Point mutations in a minibinder against a bacterial flavoprotein domain-containing protein

The binder covers a surface of strands and loops on its target, a bacterial flavoprotein domain-containing protein. This surface brings together residues from near both ends of the target chain and mixes aromatic rings with small polar and charged side chains.

Target sequence: MRFDKFSFGFLQIDGSTYEHDVVIDHGEIRKRKKRPLSVEEDIPWKCHRLVVGTGAYGKLPVMKEVRRKAERHKVKLVILPTIKAIKALQQGSEDTNAILHVTC

Starting design, a minibinder of 93 residues: SRAERIRRLLRRLYGSRFAEAFAEAMEKYLREEDLREIERAVRRRDLEEAFNALRARGAERAIARAKRRGEDPEEGAEKMLRMVRRAARLAQQ

Backbone model:
């Protein structure tokens, strides 16, 4: 998976463009609505590591229950501003899922 | 002015509807100092770079403007993005 470009509200992955938040689940990309990350959302827990990009300005709230559920599932939860989240995904992605917020 | 030069270049290269939509977002949100980067991109016919600069600088300015007005910075940035996205859709036609 190749991350080609990220700018405010714009994400390009493998030549495809996304102007919204995305979920990456075993290499499959789907849309998510812009809202705080909570356990009620369809979070892709079946991975060793879940990378959460919190936006260009790091403002996506991640609810505390998400951290607790990650611990119960023995998932390494990595929470970073989206630029740094993308760098982490580029450095290694084995058994890794992601949730990327692309605005604030 | 640099804004007028950019508008004329965009009109010549990509047509009037697109040029006016792009310029509207650019002139509403950006400062004169932001326009050098955009003009450089347009002269190189790198519309993708021009849009990336508009989104990045527009977000900074929209957030700052909303903060000065006591408004929600996120809503300010979203309003800016809606204008930019309208221009982007016209570029695809």
């Amino acid at each position: 998976m190749r991350f080609d470009k990220f700018s405010f509200g714009f994400l390009q992955i493998d030549g495809s463009t996304y102007e919204h938040d995305v979920v990456i689940d075993h290499g499959e990309i789907r849309k998510r609505k812009k809202r705080p990350l909570s356990v009620e959302e369809d979070i892709p827990w079946k991975c060793h590591r879940l990378v959460v990009g919190t936006g260009a300005y790091g403002k996506l709230p991640v609810m505390k229950e998400v951290r607790r559920k990650a611990e119960r599932h023995k998932v390494k939860l990595v929470i970073l501003p989206t630029i740094k989240a993308i760098k982490a995904l580029q450095q290694g992605s084995e058994d890794t899922n992601a949730i990327l917020h692309v605005t604030c | 002015s640099r804004a007028e030069r950019i508008r004329r270049l965009l009109r010549r290269l990509y047509g009037s509807r697109f040029a006016e939509a792009f310029a509207e977002a650019m002139e509403k949100y950006l400062r004169e100092e932001d326009l050098r980067e955009i003009e450089r991109a347009v002269r190189r016919r790198d519309l993708e770079e021009a849009f990336n600069a508009l989104r990045a600088r527009g977000a900074e300015r929209a957030i700052a403007r909303a903060k000065r007005r006591g408004e929600d910075p996120e809503e300010g940035a979203e309003k800016m993005l809606r204008m930019v996205r309208r221009a982007a859709r016209l570029a695809q036609q």

On the target, strands contribute Lys5, Ser7, Phe10 and His101, while loops contribute Phe8, Gly9, Glu19, Lys34, Tyr57, Lys59, Thr103 and Cys104. In the starting design, helix 4 lies against target Lys5, Ser7, Phe8, Phe10 and Tyr57. Helix 5 also packs against target Phe8 and reaches Gly9, Glu19, Lys34 and Cys104.

Each mutant carries one new mutation in the binder and is compared with the best design so far, from which it is made. All structures, and all gains, losses and neutral effects described here, are computational estimates rather than measurements.

Ala62Val enlarges a helix 4 residue that has no steady contact with the target. The mutant is predicted to be a better binder than the starting design, and the mutation is carried forward. Valine makes no steady target contact either, but binder Pro73 now packs against target Cys104, and binder Glu74 gains hydrogen bonds to target His101 and Thr103. Binder Arg85 loses its hydrogen bond to the backbone of target Gly9. The effect seems indirect, perhaps because the larger side chain adjusts how helix 5 sits.

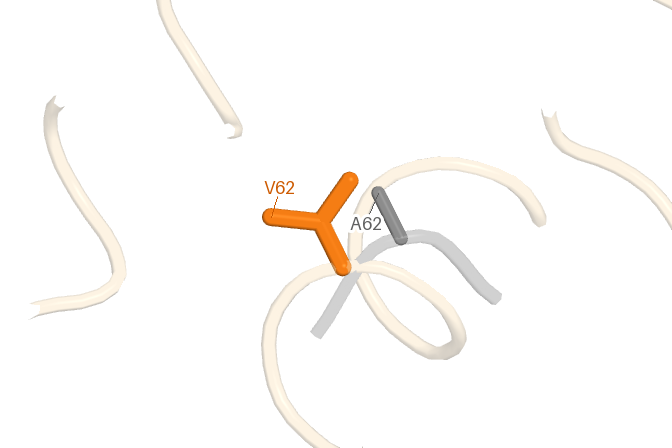
Ala62Val is shown with the old side chain gray and the new one orange; target residues, blue in the close-ups, are too distant to be drawn here. Throughout, dashed lines are the polar contacts of just the one model drawn; the text counts only contacts that most of the models share.

Glu60Lys reverses the charge of a helix 4 residue that only grazes target Tyr57. With it applied, predicted binding is maintained, and the mutation is not kept. Lysine makes the same marginal contact, which suggests that neither charge is placed to matter much.

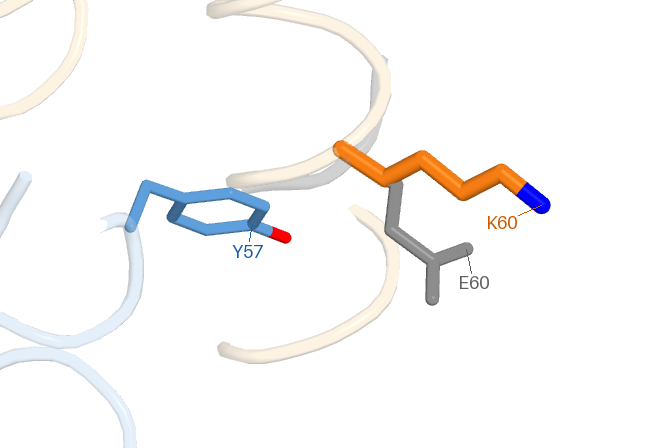
Glu60Lys is shown with target Tyr57.

Arg85Val replaces a helix 5 arginine that packs against target Glu19, forms a salt bridge with it and hydrogen-bonds to its backbone. The computed outcome is no real change in binding, so arginine stays. Valine retains only the packing, but binder Arg55 gains a salt bridge to target Glu19 and a hydrogen bond to the backbone of target Phe8. These new interactions may offset those removed.

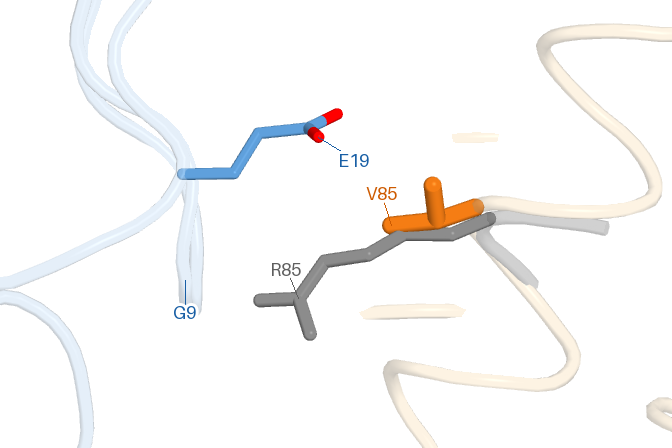
Arg85Val is shown with target Gly9 and Glu19.

Ala77Leu lengthens a helix 5 side chain that rests against target Phe8. Taken on its own, the mutation appears to strongly disfavor binding in the prediction, and it is discarded. The mutant cannot be placed on the target with confidence, so there are no contacts to explain the result. One possibility is that the helix approaches the aromatic ring too closely to leave room for leucine.

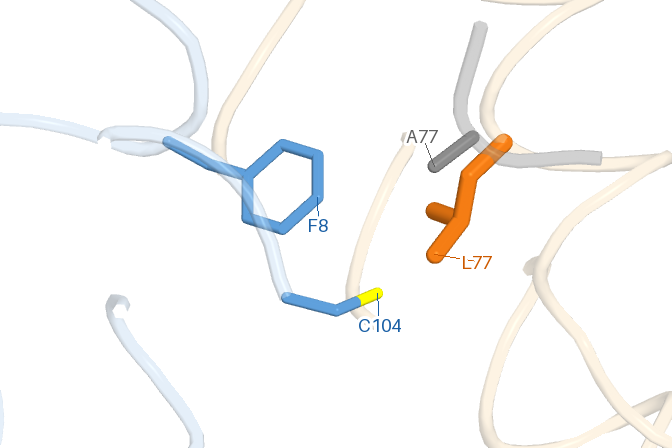
Ala77Leu is shown with target Phe8 and Cys104.

Met80Phe puts an aromatic ring in place of a flexible helix 5 side chain that also packs against target Phe8. The mutant is predicted to bind about as well as the best design so far, which keeps methionine. Phenylalanine preserves the contact, so either hydrophobic side chain seems to serve. Elsewhere, binder Asn52 gains a hydrogen bond to target Lys5, while binder Arg55 trades its packing against target Phe8 for a hydrogen bond to that residue's backbone and a salt bridge to target Glu19.

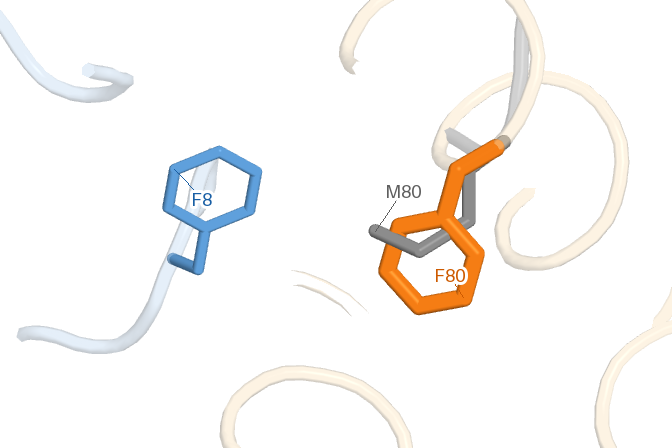
Met80Phe is shown with target Phe8.

Glu24Arg reverses a charge in helix 2, at a position with no persistent target contact. With this mutation, binding is expected to be maintained, and glutamate is retained. Arginine does not engage the target either, which probably explains the indifference to charge.

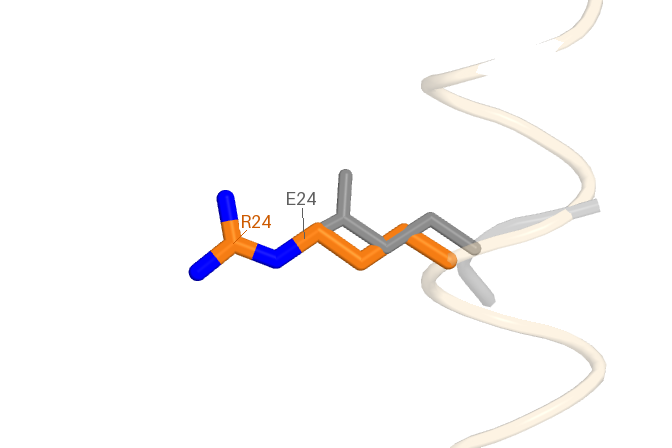
Glu24Arg is shown with no target residue near enough to be drawn.

Asn52Asp exchanges an amide for a carboxylate in helix 4, where the asparagine hydrogen-bonds to target Ser7. The predicted outcome is a gain in binding, and this mutant becomes the best design so far. Aspartate keeps the hydrogen bond and adds a salt bridge to target Lys5. Because the two side chains have nearly the same shape, the charge is the likely source of the gain. It may also ease repulsion between target Lys5 and binder Arg55, which now lie close together.

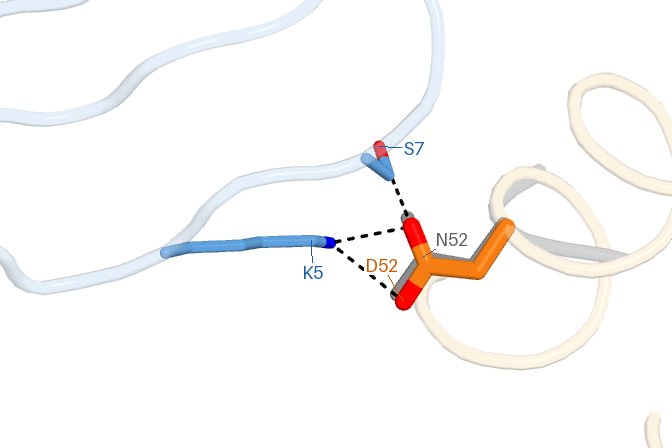
Asn52Asp is shown with target Lys5 and Ser7.

Glu74Pro replaces a helix 5 glutamate that packs against target Lys34 and Cys104, forms a salt bridge with Lys34, and hydrogen-bonds to target His101, Thr103 and the Cys104 backbone. By itself, the mutation is predicted to disfavor binding severely, and it is dropped. Proline keeps only the packing against Cys104, which binder Pro73 loses. Binder Arg85 regains its salt bridge and backbone hydrogen bond with target Glu19, apparently too little to compensate. The lost polar network is the likely cause, although proline, lacking a backbone amide hydrogen, may also disturb the helix.

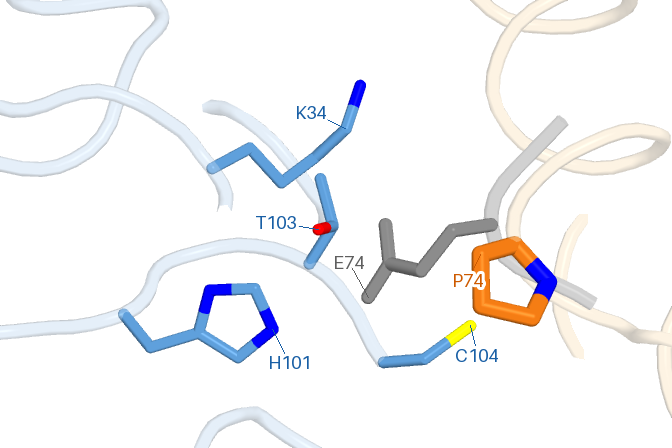
Glu74Pro is shown with target Lys34, His101, Thr103 and Cys104.

Arg85Glu reverses the charge of an arginine that, in the best design so far, simply packs against target Glu19. The mutant is predicted to be a worse binder and is set aside. The new glutamate still packs there but brings like charges together, and binder Glu74 loses its salt bridge to target Lys34. Since uncharged valine is tolerated in an earlier design, repulsion is a likelier explanation than a need for arginine.

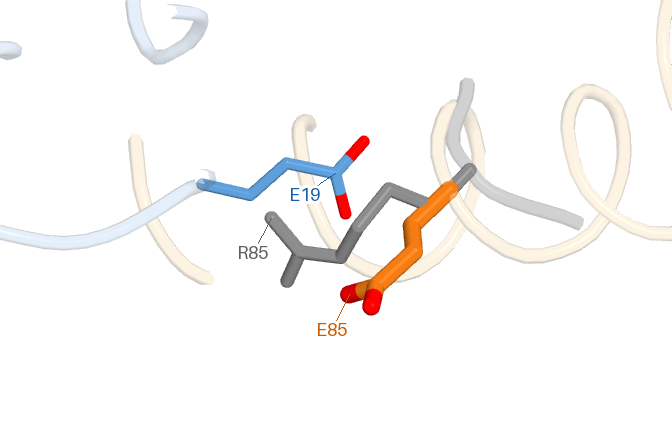
Arg85Glu is shown with target Glu19.

Arg57Lys swaps one basic residue for another at a helix 4 position that makes no steady contact with the target. With it applied, modelled binding holds at about the same level, and arginine remains. Lysine likewise has no lasting target partner, so the interface presumably registers little difference.

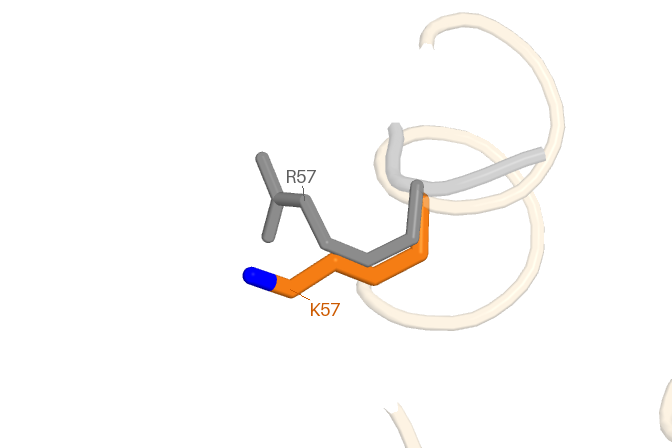
Arg57Lys is shown with no target residue close enough to appear.

Ala56Asp introduces a carboxylate in helix 4, where alanine only brushes target Tyr57. The computed outcome is a gain in binding, and the mutation joins Ala62Val and Asn52Asp in the best design so far. Aspartate packs against target Ser7 and hydrogen-bonds to the backbone of target Phe8. Binder Asp52 gains packing against target Lys5 and Ser7, as does binder Ala59 against target Tyr57, while binder Glu48 stops packing against Lys5. A loop can leave its backbone amides available, and a short acceptor that reaches one plausibly seats the helix more closely.

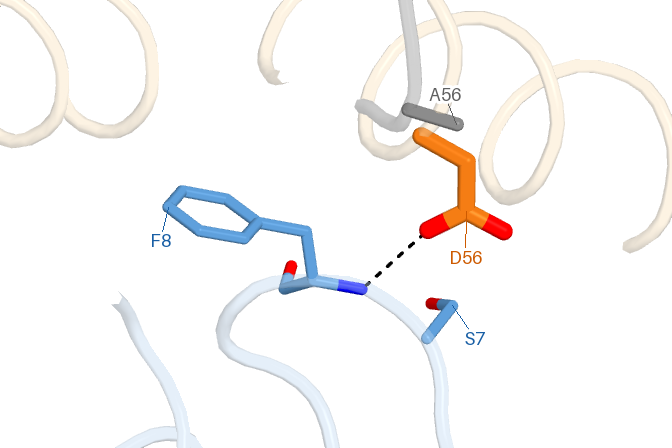
Ala56Asp is shown with target Ser7 and Phe8.

Ile63Leu moves the branch point of a helix 4 side chain that lies against target Tyr57 and Cys104. Taken on its own, it appears binding-neutral in the prediction and is not adopted. Leucine stays on Tyr57 and touches target Lys59 in place of Cys104, seemingly an even exchange of packing.

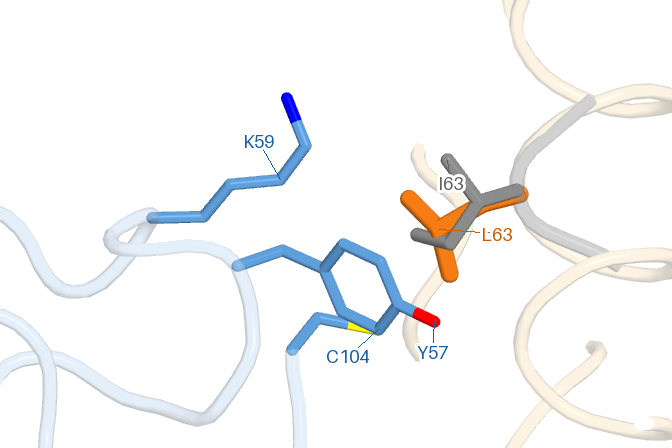
Ile63Leu is shown with target Tyr57, Lys59 and Cys104.

Arg55Gln shortens and neutralizes a helix 4 residue that hydrogen-bonds to target Ser7 and packs against target Phe8 and Phe10. The mutant is predicted to be a far worse binder than the best design so far, so arginine stays. Glutamine keeps the Ser7 and Phe10 contacts but not the one with Phe8, and binder Asp52 no longer packs against Ser7. Binder Arg85 gains packing against target Phe10 and a hydrogen bond to the backbone of target Gly9. These modest shifts only partly explain so large a loss. Arginine's long chain and flat, charged tip may suit the aromatic rings, and its charge may balance binder Asp52 and Asp56.

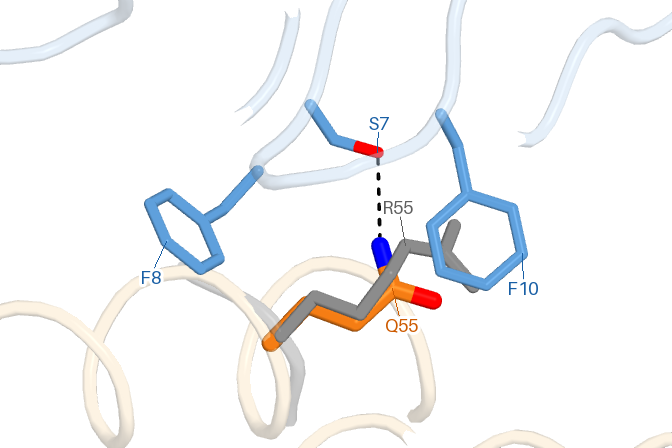
Arg55Gln is shown with target Ser7, Phe8 and Phe10.

Ala59Ser adds a hydroxyl to a helix 4 residue that sits against target Phe8 and Tyr57. With it applied, predicted binding is essentially unchanged, and alanine is kept. Serine preserves the packing and adds a hydrogen bond to Tyr57. That bond may do no more than repay the cost of taking the hydroxyl out of water.

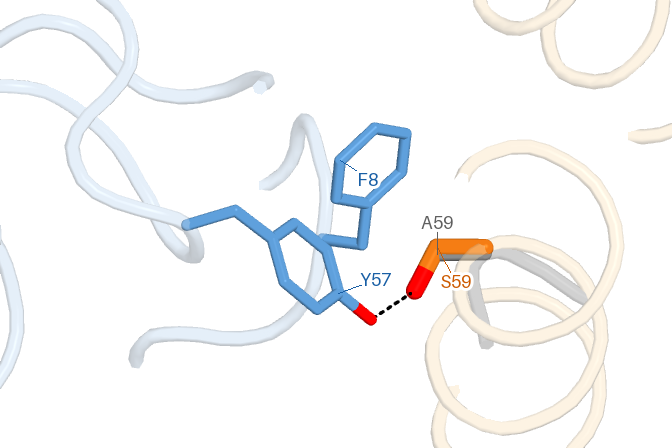
Ala59Ser is shown with target Phe8 and Tyr57.

Glu78Ala shortens a helix 5 residue that forms a salt bridge with target Lys34. The modelled outcome is no real change in binding, and the mutation is not carried forward. Alanine hardly reaches the lysine. The bridge may be dispensable because binder Glu74 also pairs with that residue.

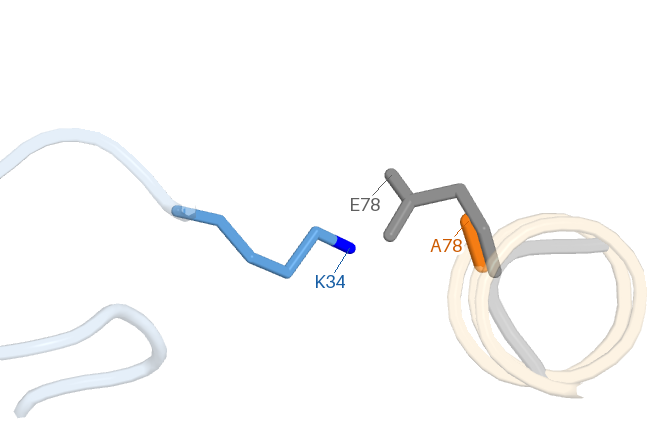
Glu78Ala is shown with target Lys34.

Ile63Thr places a smaller, more polar side chain where isoleucine contacts target Tyr57 and Cys104. By itself, the mutation is predicted to be neutral for binding, and isoleucine remains. Threonine packs only against Tyr57, and binder Pro73 loses its contact with target Lys59. Isoleucine, leucine and threonine all reach the tyrosine, which may be all that this position requires.

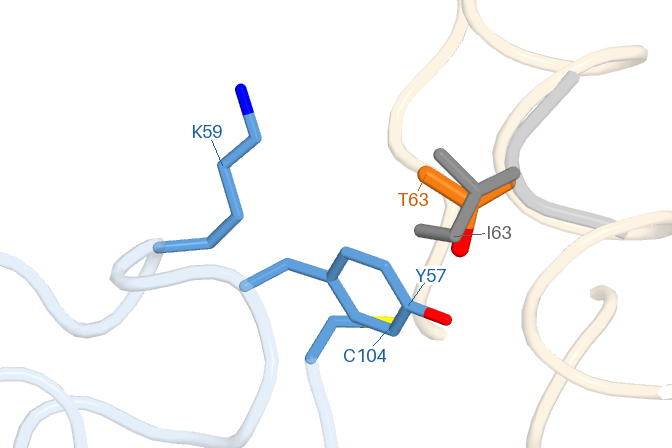
Ile63Thr is shown with target Tyr57, Lys59 and Cys104.

Glu78Met substitutes a long, uncharged side chain for the glutamate paired with target Lys34. The mutant is predicted to be about as good a binder as the best design so far, which is left unchanged. Methionine packs against the lysine, and binder Arg85 gains a hydrogen bond to the backbone of target Gly9. Together with the alanine mutant, this suggests that neither charge nor length matters much here.

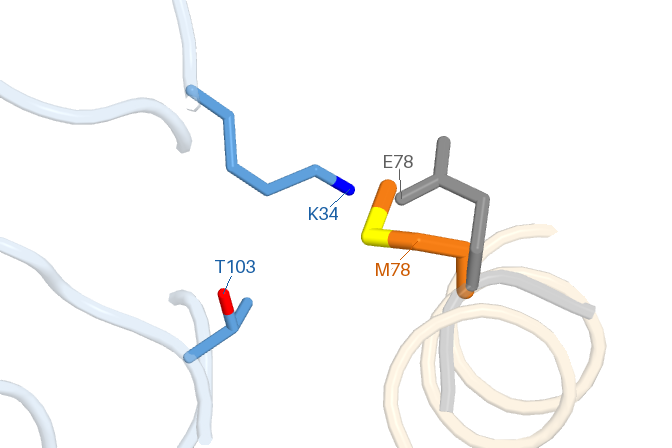
Glu78Met is shown with target Lys34 and Thr103.

The best design overall carries Ala62Val, Asn52Asp and Ala56Asp. It is predicted to bind far better than the starting design, and its interface is modelled with confidence.

Final design: SRAERIRRLLRRLYGSRFAEAFAEAMEKYLREEDLREIERAVRRRDLEEAFDALRDRGAERVIARAKRRGEDPEEGAEKMLRMVRRAARLAQQ

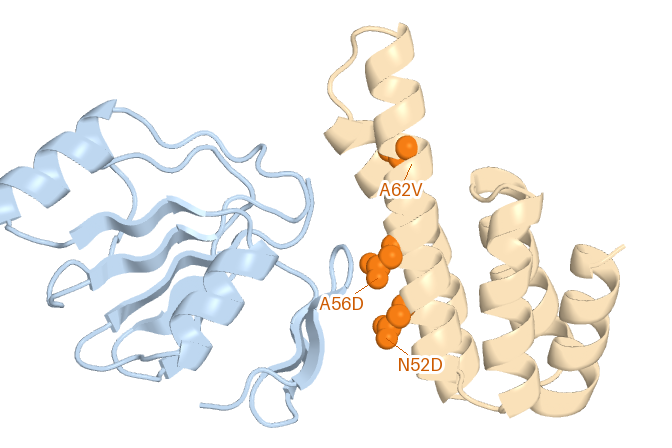
The whole final complex is shown with the target pale blue, the binder pale orange and the side chains that differ from the start as orange spheres.

On helix 4, the predictions favor short acidic side chains flanking an arginine. Binder Asp52 pairs with target Lys5 and hydrogen-bonds to target Ser7, binder Asp56 reaches the backbone of target Phe8, and binder Arg55 lies against target Phe8 and Phe10. Valine is favored over alanine at binder position 62, apparently through an indirect effect. On helix 5, the predictions favor keeping Glu74, whose carboxylate engages target Lys34, Thr103 and the Cys104 backbone.

Around target Phe8, the favored binder has alanine at position 77, a small residue at 59 and a large hydrophobic one at 80; binder Leu81 also packs there but is untested. Binder positions 63 and 78 accept each substitution tried, as do 24, 57 and 60, which have little or no target contact. The predictions argue against the bulk of leucine at binder position 77, proline at 74, glutamine in place of arginine at 55, and a negative charge at 85 beside target Glu19.